Antibody Fv edits against a DUF6946 domain-containing protein

The target, from Alphaproteobacteria and possibly a single domain of the protein: MAMARSWEAANGLPKEIQAILGKNSELLLAIPEHKVPLPGGRRESQCDVFALVAIADRIASVAVEGKVNEPFGPTIGDWLIRPTPGRIKRLTTICEMLGGAYPPPPELRYQLFHRTAAALIEAGRFNTDSAAMIVHSFSQEHRWYDDFHAFCSYLGLEGERGKAVPKQLPDGRELILGWATGDRRYIEPE

The starting Fv: VH: QVQLVQSGAEVKKPGASVKVSCKASGYIYTIYELHWVRQAPGQRLEWMGWIYPIYGVTRYSQKFQDRVTITRDTSTTTAYMELSSLRSEDTAVYYCALLIFYPTGEYEIIWGQGTMVTVSS VL: DIVMTQSPDSLAVSLGERATINCKSSQSLLDPDDGVNFLAWYQQKPGQPPNLLIYWASERYSGVPDRFSGSGSGTDFTLTISSLQAEDVAVYYCHQLGFYPRTFGGGTKVEIK

Predicted complex (target, then binder):
């Protein structure tokens, strides 16, 4: 809805996304509602938008999560009330991919883990130089930003709105986390 | 191999509090929950609450949430369950139990030996 | 709270004969994603903590004799002792791990006839 309107109206990347990825970034391909298989079972991560983005001479695989006022789904603790073998394998695999401690703090949000993993999985599939997971929030009050900031802190990073939050992963690939604030017009009637 | 050793039996008067300890030996490298479960004489096992020891996060049974406090000391690998405002119906064996979930699809439960708490006038 | 109902409350079985214990959950314990059931079976002897016998409804815990088996799915579960031995005299409990609070059945006392 709001994110779809924003991306359709943009000539390329929405300006707040481009501000995170760099002024020279160029949208190559955007796929709405893109599904990425996750380790540990049949369940997929559905990116609201998946994009390939040129940043100078390099390519990034970008998973974009659109938000208005809704939270990032369950906490890890709530998600693991039913700790199936598949869920345990999935979480251990994602923590390894991210270079984060296992087990993670139970108050972190599961969606941030699997969306970031989706970006990395697709970076491997498309053989891109980097991966990014960007929250495209249309909340003007930045609702749920504290959950994004906590996720950055778990990875040893200082989260910040509107800027790239880079991490070097154990496999040598660069991961970029970002919080982009979308334009209020896209949550209003046309 | 992980073992749980609990503090010794206690006799308490109504209205008092009791604090039972549960010391873990060994290392746990996967997701685990430490639970407190009691069993009154001739009764079923009753879940009281749990703690996620690495981060200190707790959840309590609604029945006990006003009277029970579960804590831990990471330096000694010890968990504690404190039950306040004791009544005669709180007479029970109190167990700590460790649930370990392995990526292989197995899980394990390790019980402490139990701590008898007797509440009598 | 999820109610776990065991039947029978007690069971007298001759040595070497089959013992069957049933457990019913007020809600399904089947996880649709992984196809596992969040049910465990324990054996408890007087003055001892419970011992794990079966997890995921049907998986035998390490060191548990082959005569113990678990079956069932969803809401209806069974523990079977194929040939009762003298050391199997105990109280048996089912335990659900799919919901909080994690609740136990009322127990089934197994005795030698």
């Amino acid at each position: 809805m709001a994110m779809a309107r924003s991306w359709e109206a943009a000539n390329g990347l929405p300006k707040e996304i481009q501000a995170i990825l760099g002024k020279n970034s160029e949208l190559l391909l955007a796929i709405p509602e893109h599904k990425v298989p996750l380790p540990g079972g049949r369940r997929e991560s559905q990116c609201d938008v998946f994009a390939l983005v040129a940043i100078a001479d390099r390519i990034a695989s970008v998973a974009v999560e659109g938000k208005v006022n809704e939270p990032f789904g369950p906490t890890i603790g709530d998600w693991l009330i039913r700790p199936t073998p598949g869920r345990i394998k999935r979480l251990t695999t994602i923590c390894e991919m991210l270079g984060g401690a296992y087990p993670p703090p139970p108050e972190l949000r599961y969606q941030l883990f699997h969306r970031t993993a989706a970006a990395l999985i697709e970076a491997g599939r498309f053989n891109t130089d980097s991966a990014a997971m960007i929250v495209h929030s249309f909340s003007q009050e930045h609702r749920w930003y504290d959950d994004f900031h906590a996720f950055c802190s778990y990875l040893g990073l200082e989260g910040e709105r509107g800027k790239a939050v880079p991490k070097q992963l154990p496999d040598g690939r660069e991961l970029i986390l970002g919080w982009a604030t979308g334009d209020r017009r896209y949550i209003e009637p046309e | 191999q992980v073992q749980l050793v609990q503090s010794g039996a206690e006799v308490k008067k109504p209205g008092a509090s009791v604090k039972v300890s549960c010391k873990a030996s060994g290392y746990i490298y996967t997701i685990y929950e430490l639970h407190w479960v009691r069993q009154a004489p001739g009764q079923r096992l009753e879940w009281m609450g749990w703690i996620y020891p690495i981060y200190g996060v707790t959840r309590y049974s609604q029945k006990f949430q006003d009277r029970v406090t579960i804590t831990r000391d990471t330096s000694t690998t010890t968990a504690y369950m404190e039950l306040s405002s004791l009544r005669s119906e709180d007479t029970a064996v109190y167990y700590c139990a460790l649930l370990i979930f392995y990526p292989t699809g197995e899980y394990e439960i390790i019980w402490g030996q139990g701590t008898m708490v007797t509440v009598s006038s | 709270d999820i109610v776990m109902t065991q039947s029978p409350d007690s069971l007298a079985v001759s040595l070497g004969e089959r013992a069957t214990i049933n457990c019913k959950s007020s809600q399904s314990l089947l996880d649709p994603d992984d196809g596992v059931n969040f049910l465990a079976w324990y054996q408890q002897k007087p003055g001892q903590p419970p011992n794990l016998l079966i997890y995921w409804a049907s998986e035998r815990y390490s060191g548990v004799p082959d005569r113990f088996s678990g079956s069932g799915s969803g809401t209806d579960f069974t523990l079977t002792i194929s040939s009762l031995q003298a050391e199997d005299v105990a109280v048996y409990y089912c335990h659900q791990l799919g919901f909080y609070p994690r609740t136990f059945g009322g127990g089934t006392k197994v005795e030698i006839k």

The site combined a target stretch from Leu80 to Ile88 with a proline-rich loop from Tyr102 to Pro106. VH covered that loop, while VL surrounded target Arg82, Thr84 and Arg87, largely with aspartates. Binder residues are marked VH or VL, numbered sequentially along each chain; unmarked residues are the target's. All structures and binding outcomes here were computed, not measured. Each step was compared with the reference, the best design up to then.

Step 1 made VH p.Tyr52Arg and p.Tyr55Trp in CDR-H2. Both tyrosines lay against Pro103 and Pro106, and VH Tyr55 also hydrogen-bonded to the Pro103 backbone. Predicted binding was improved, and the pair entered the reference. VH Arg52 bonded to the Leu80 backbone, while VH Trp55 covered both prolines and bonded to the Pro104 backbone. Arginine's reach and tryptophan's broad ring probably suited exposed carbonyls and prolines, though their contributions were not separated.

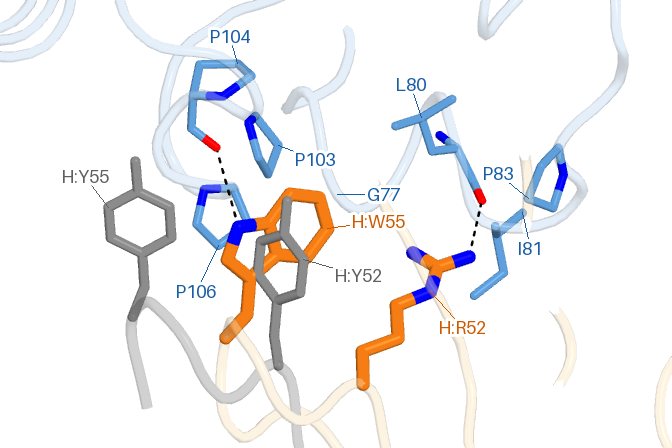
VH p.Tyr55Trp and p.Tyr52Arg near Leu80, Pro103, Pro104 and Pro106, with old side chains gray, new ones orange and target residues blue. Throughout, dashed lines are the polar contacts of just the one model drawn; the discussion ignores those that don't recur across predictions.

Step 2 combined VH p.Glu33Gly and p.Gly105Pro, at positions that only grazed Pro83 and Pro85, respectively. The design ranked far lower. VH Gly33 had no lasting contact, VH Pro105 remained peripheral, and VH Thr30 lost a hydrogen bond to Tyr102. These small changes hardly explained the drop; altered loop flexibility may have contributed.

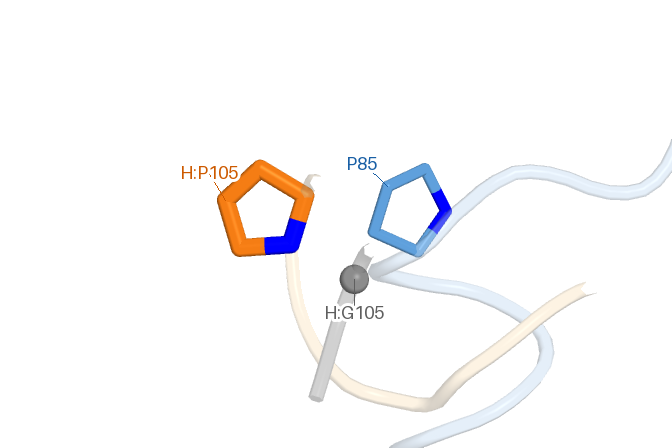
VH p.Gly105Pro beside Pro85, with the old binder overlaid on the new pose.

Step 3 brought VH p.Thr30Leu, p.Glu33Tyr and p.Gly105Lys together with VL p.Tyr100Asn. VH Thr30 bonded to Tyr102, VH Glu33 and Gly105 were marginal, and VL Tyr100 lay against Ile81 and bonded to its backbone. This was a much poorer predicted binder. VH Leu30 and VL Asn100 disengaged, the other two barely reached the target, and both CDR-H2 backbone bonds disappeared. Losing these anchors was the likely cost.

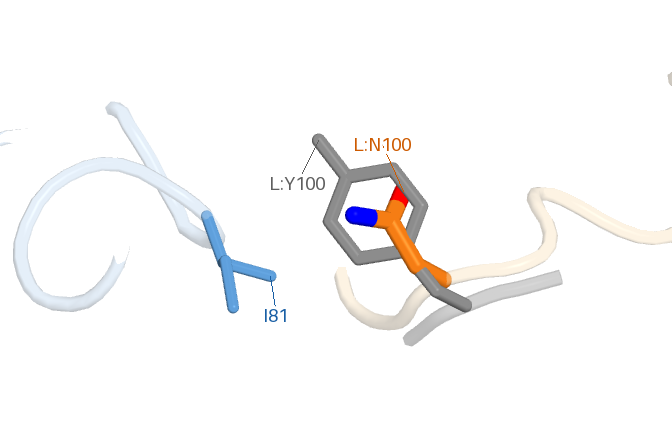
VL p.Tyr100Asn at Ile81, with the old binder overlaid on the new pose.

Step 4 paired VH p.Phe101Val with VL p.Leu97Tyr. VH Phe101 rested on Pro83 and Ile88, while VL Leu97 brushed Arg82. The result was expected to be a stronger binder and became the reference. VH Val101 sat against Thr84 and Pro85, and nearby VH Pro103 engaged Ile88 and Lys89. The smaller side chain may have let CDR-H3 settle better, although VL Tyr97, with no steady contact, could have helped indirectly.

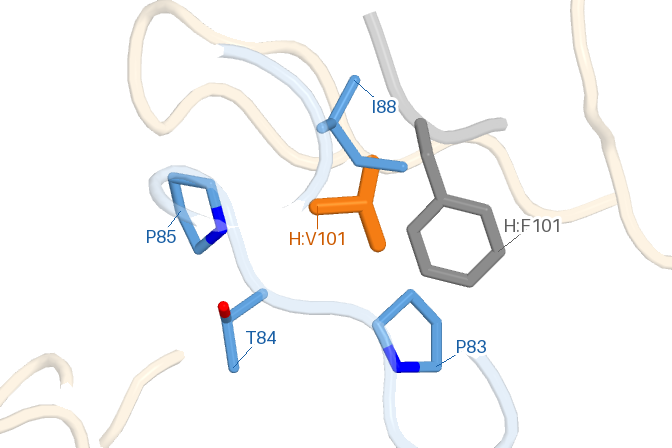
VH p.Phe101Val among Pro83, Thr84, Pro85 and Ile88.

Step 5 tried VH p.Thr30Gly and VL p.Gly98Phe. VH Thr30 now only skimmed Tyr102, and the VL Gly98 backbone bonded to Arg82. Predicted binding was sharply reduced. VL Phe98 traded that bond for packing on Arg82, VH Gly30 stayed marginal, and VH Trp55 lost its hold on Ile76 and Pro104. A loosened CDR-H1 might have disturbed the neighbouring loop, but either edit could have been responsible.

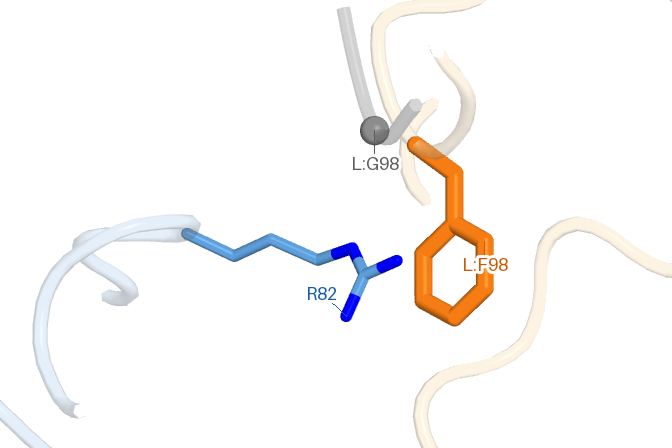
VL p.Gly98Phe next to Arg82.

Step 6 made VL p.Leu30Tyr, p.Gly35Asp, p.Val36Leu and p.Gly98Phe. VL Leu30 had no stable contact, VL Gly35 grazed Arg42, VL Val36 touched Thr84, and VL Gly98 bonded to Arg82. The design ranked higher, and all four edits were carried forward. VL Tyr30 and Asp35 lay at the edge of Arg42, VL Leu36 kept Thr84, and VL Phe98 again leaned on Arg82. Added negative charge may have suited this arginine-rich patch. VL Phe98 was evidently acceptable here, suggesting that step 5 suffered from VH Gly30 or from lacking these CDR-L1 edits.

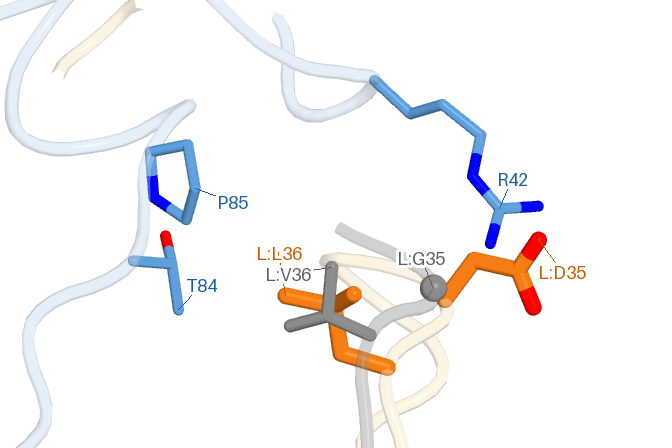
VL p.Val36Leu and p.Gly35Asp with Arg42, Thr84 and Pro85.

Step 7 introduced VH p.Tyr102Phe, at the fringe of Pro85, and VL p.Phe98Ile, where the ring met Arg82. Predicted binding was reduced. Both replacements kept those contacts, but VL Asp34 lost its salt bridge to Arg87 and VL Leu36 left Thr84. A branched side chain may have matched arginine less well than a flat ring.

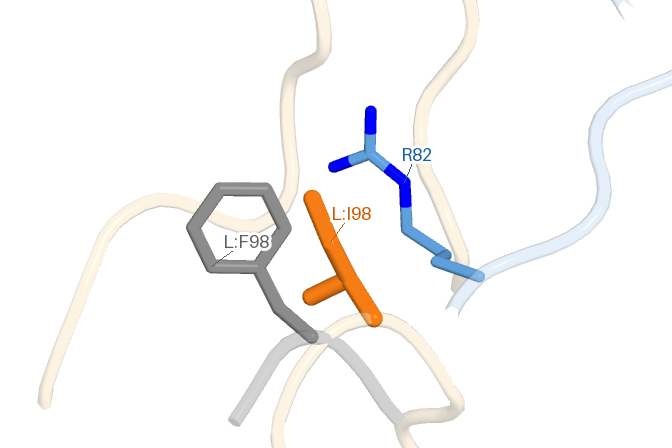
VL p.Phe98Ile against Arg82.

Step 8 joined VH p.Gly105Ile, barely within reach of Pro85, to VL p.Phe38Lys, whose original ring contacted Arg82 and Thr84. A much weaker binder was predicted. VH Ile105 stayed peripheral, VL Lys38 only brushed Thr84, and VL Asp34 lost its bonds to Thr84 and Arg87. Replacing an aromatic surface with positive charge near arginines probably hurt.

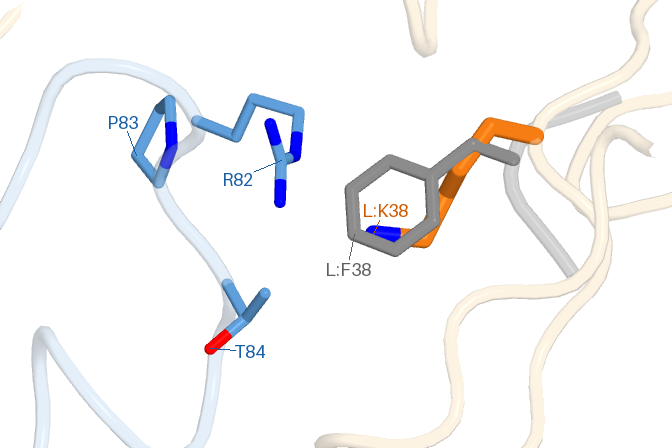
VL p.Phe38Lys near Arg82, Pro83 and Thr84.

Step 9 repeated VH p.Gly105Ile, beside Pro85, with VH p.Arg59Tyr, where arginine lay along Ile81. Predicted binding was essentially unchanged, and the reference stood. VH Tyr59 preserved the Ile81 contact, suggesting that packing mattered more there than charge. VH Ile105, still marginal, appeared tolerable, pointing to VL Lys38 as the main liability in step 8.

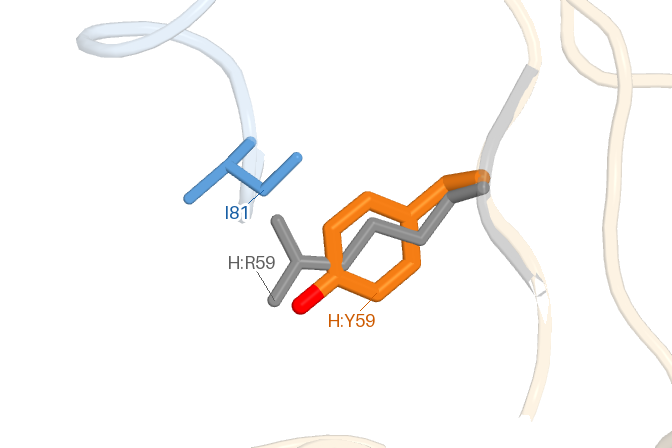
VH p.Arg59Tyr alongside Ile81.

Step 10 combined VH p.Ile31Phe with VL p.Asp33Gly, p.Tyr100Trp and p.Arg102Trp. VH Ile31 touched Tyr102 and Pro103, VL Asp33 formed a salt bridge with Arg43, VL Tyr100 held Ile81, and VL Arg102 grazed it. The design was a poorer predicted binder. VH Phe31 additionally reached Leu80 and Ile88, but VL Gly33 and Trp102 made no steady contact, and VL Trp100 met Ile81 without the backbone bond. The polar losses seemed to outweigh the added packing.

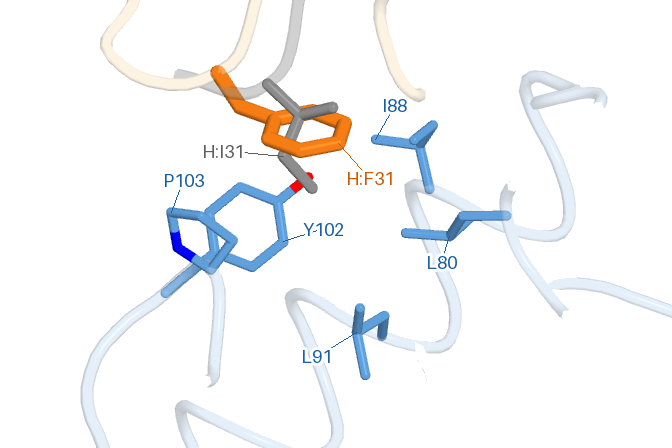
VH p.Ile31Phe among Leu80, Ile88, Leu91, Tyr102 and Pro103.

Step 11 made VH p.Trp55Ser and VL p.Phe98Gln. VH Trp55 spanned Ile76, Gly77 and the proline loop, and VL Phe98 rested on Arg82. Predicted binding fell steeply. The pose shifted, with VH Ser55 barely meeting Glu107 and VH Arg52 releasing Leu80. VL Gln98 kept its packing and added a hydrogen bond to Arg82, so the missing tryptophan was the likelier cause.

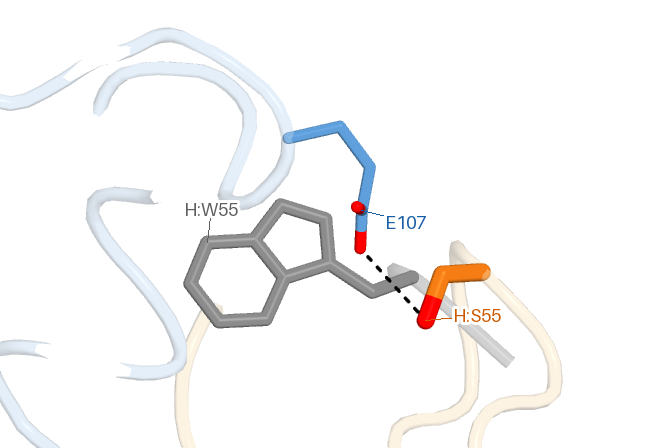
VH p.Trp55Ser near Glu107, with the old binder overlaid on the new pose.

Step 12 tested VH p.Val101Tyr, where valine met Thr84 and Pro85, and VL p.Phe98His, against Arg82. It ranked lower. VH Tyr101 returned to the original phenylalanine's partners, Pro83 and Ile88, and VH Pro103 left Ile88 and Lys89. This reversal of step 4 supported a preference for a small residue, though VL His98 also exchanged packing for a hydrogen bond to Arg82.

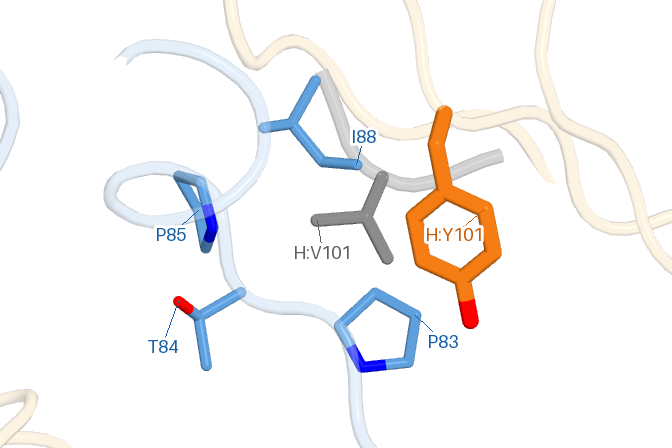
VH p.Val101Tyr with Pro83, Thr84, Pro85 and Ile88.

Step 13 paired VH p.Arg52Glu, at the residue bonded to the Leu80 backbone, with VL p.Phe38Tyr, at the ring on Arg82 and Thr84. This design was expected to be a far weaker binder. VH Glu52 lost contact, VL Tyr38 barely reached either partner, and VL Asp34 left Thr84. Glutamate cannot ordinarily donate a hydrogen bond to a carbonyl, and the added hydroxyl may have crowded CDR-L1.

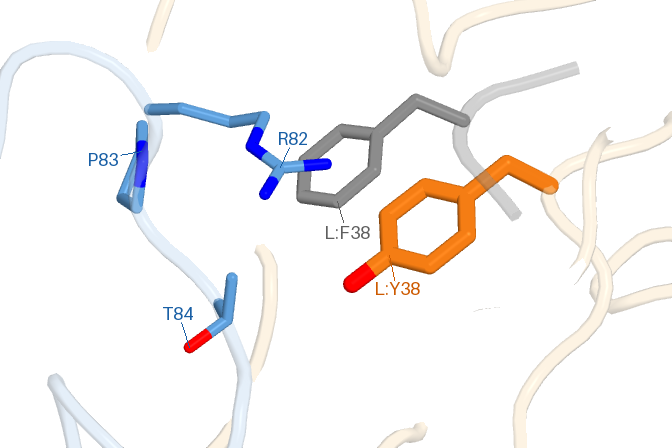
VL p.Phe38Tyr by Arg82, Pro83 and Thr84.

Step 14 made VH p.Arg59Ser and VL p.Tyr100Arg. Both original residues lay against Ile81, with VL Tyr100 also bonding to its backbone. Predicted binding was greatly reduced. VH Ser59 no longer reached the target and VL Arg100 only skimmed Ile81, probably leaving that hydrophobic side chain poorly covered.

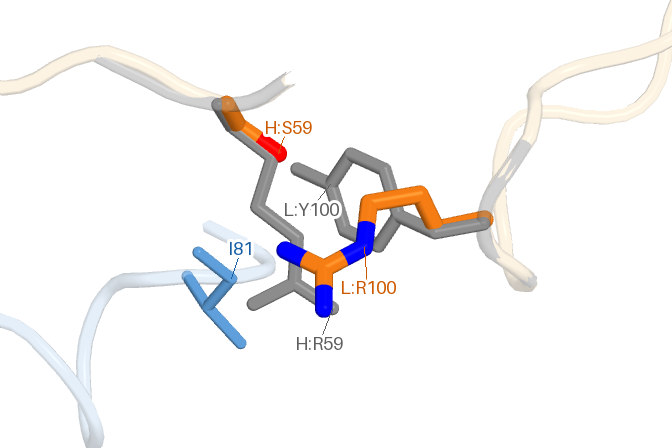
VL p.Tyr100Arg and VH p.Arg59Ser around Ile81.

The best design overall came from step 6. It carried VH p.Tyr52Arg, p.Tyr55Trp and p.Phe101Val with VL p.Leu30Tyr, p.Gly35Asp, p.Val36Leu, p.Leu97Tyr and p.Gly98Phe, and ranked far higher than the start, with a confidently predicted interface.

Its sequence: VH: QVQLVQSGAEVKKPGASVKVSCKASGYIYTIYELHWVRQAPGQRLEWMGWIRPIWGVTRYSQKFQDRVTITRDTSTTTAYMELSSLRSEDTAVYYCALLIVYPTGEYEIIWGQGTMVTVSS VL: DIVMTQSPDSLAVSLGERATINCKSSQSLYDPDDDLNFLAWYQQKPGQPPNLLIYWASERYSGVPDRFSGSGSGTDFTLTISSLQAEDVAVYYCHQYFFYPRTFGGGTKVEIK

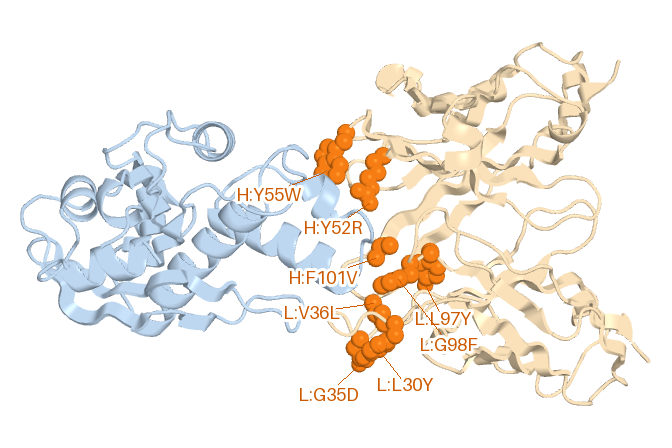
The final complex, with the target pale blue, the binder pale orange and side chains differing from the start as orange spheres.

Although every edit was tested in combination, the predictions favored a consistent pattern. On VH, they favored tryptophan at 55 over the proline loop, arginine at 52 for the Leu80 backbone, and compact valine at 101 beside Thr84 and Pro85. Ile81 was best covered by VL Tyr100 with arginine or tyrosine at VH 59. Arg82 suited phenylalanines at VL 38 and 98, while the aspartates at VL 31, 33 and 34 complemented Arg43 and Arg87. The predictions argued against serine at VH 55 or 59, glutamate at VH 52, an aromatic at VH 101, lysine or tyrosine at VL 38, and replacing VL Tyr100. They also advised caution at VH 30 and 33, where edits accompanied large drops despite little direct contact.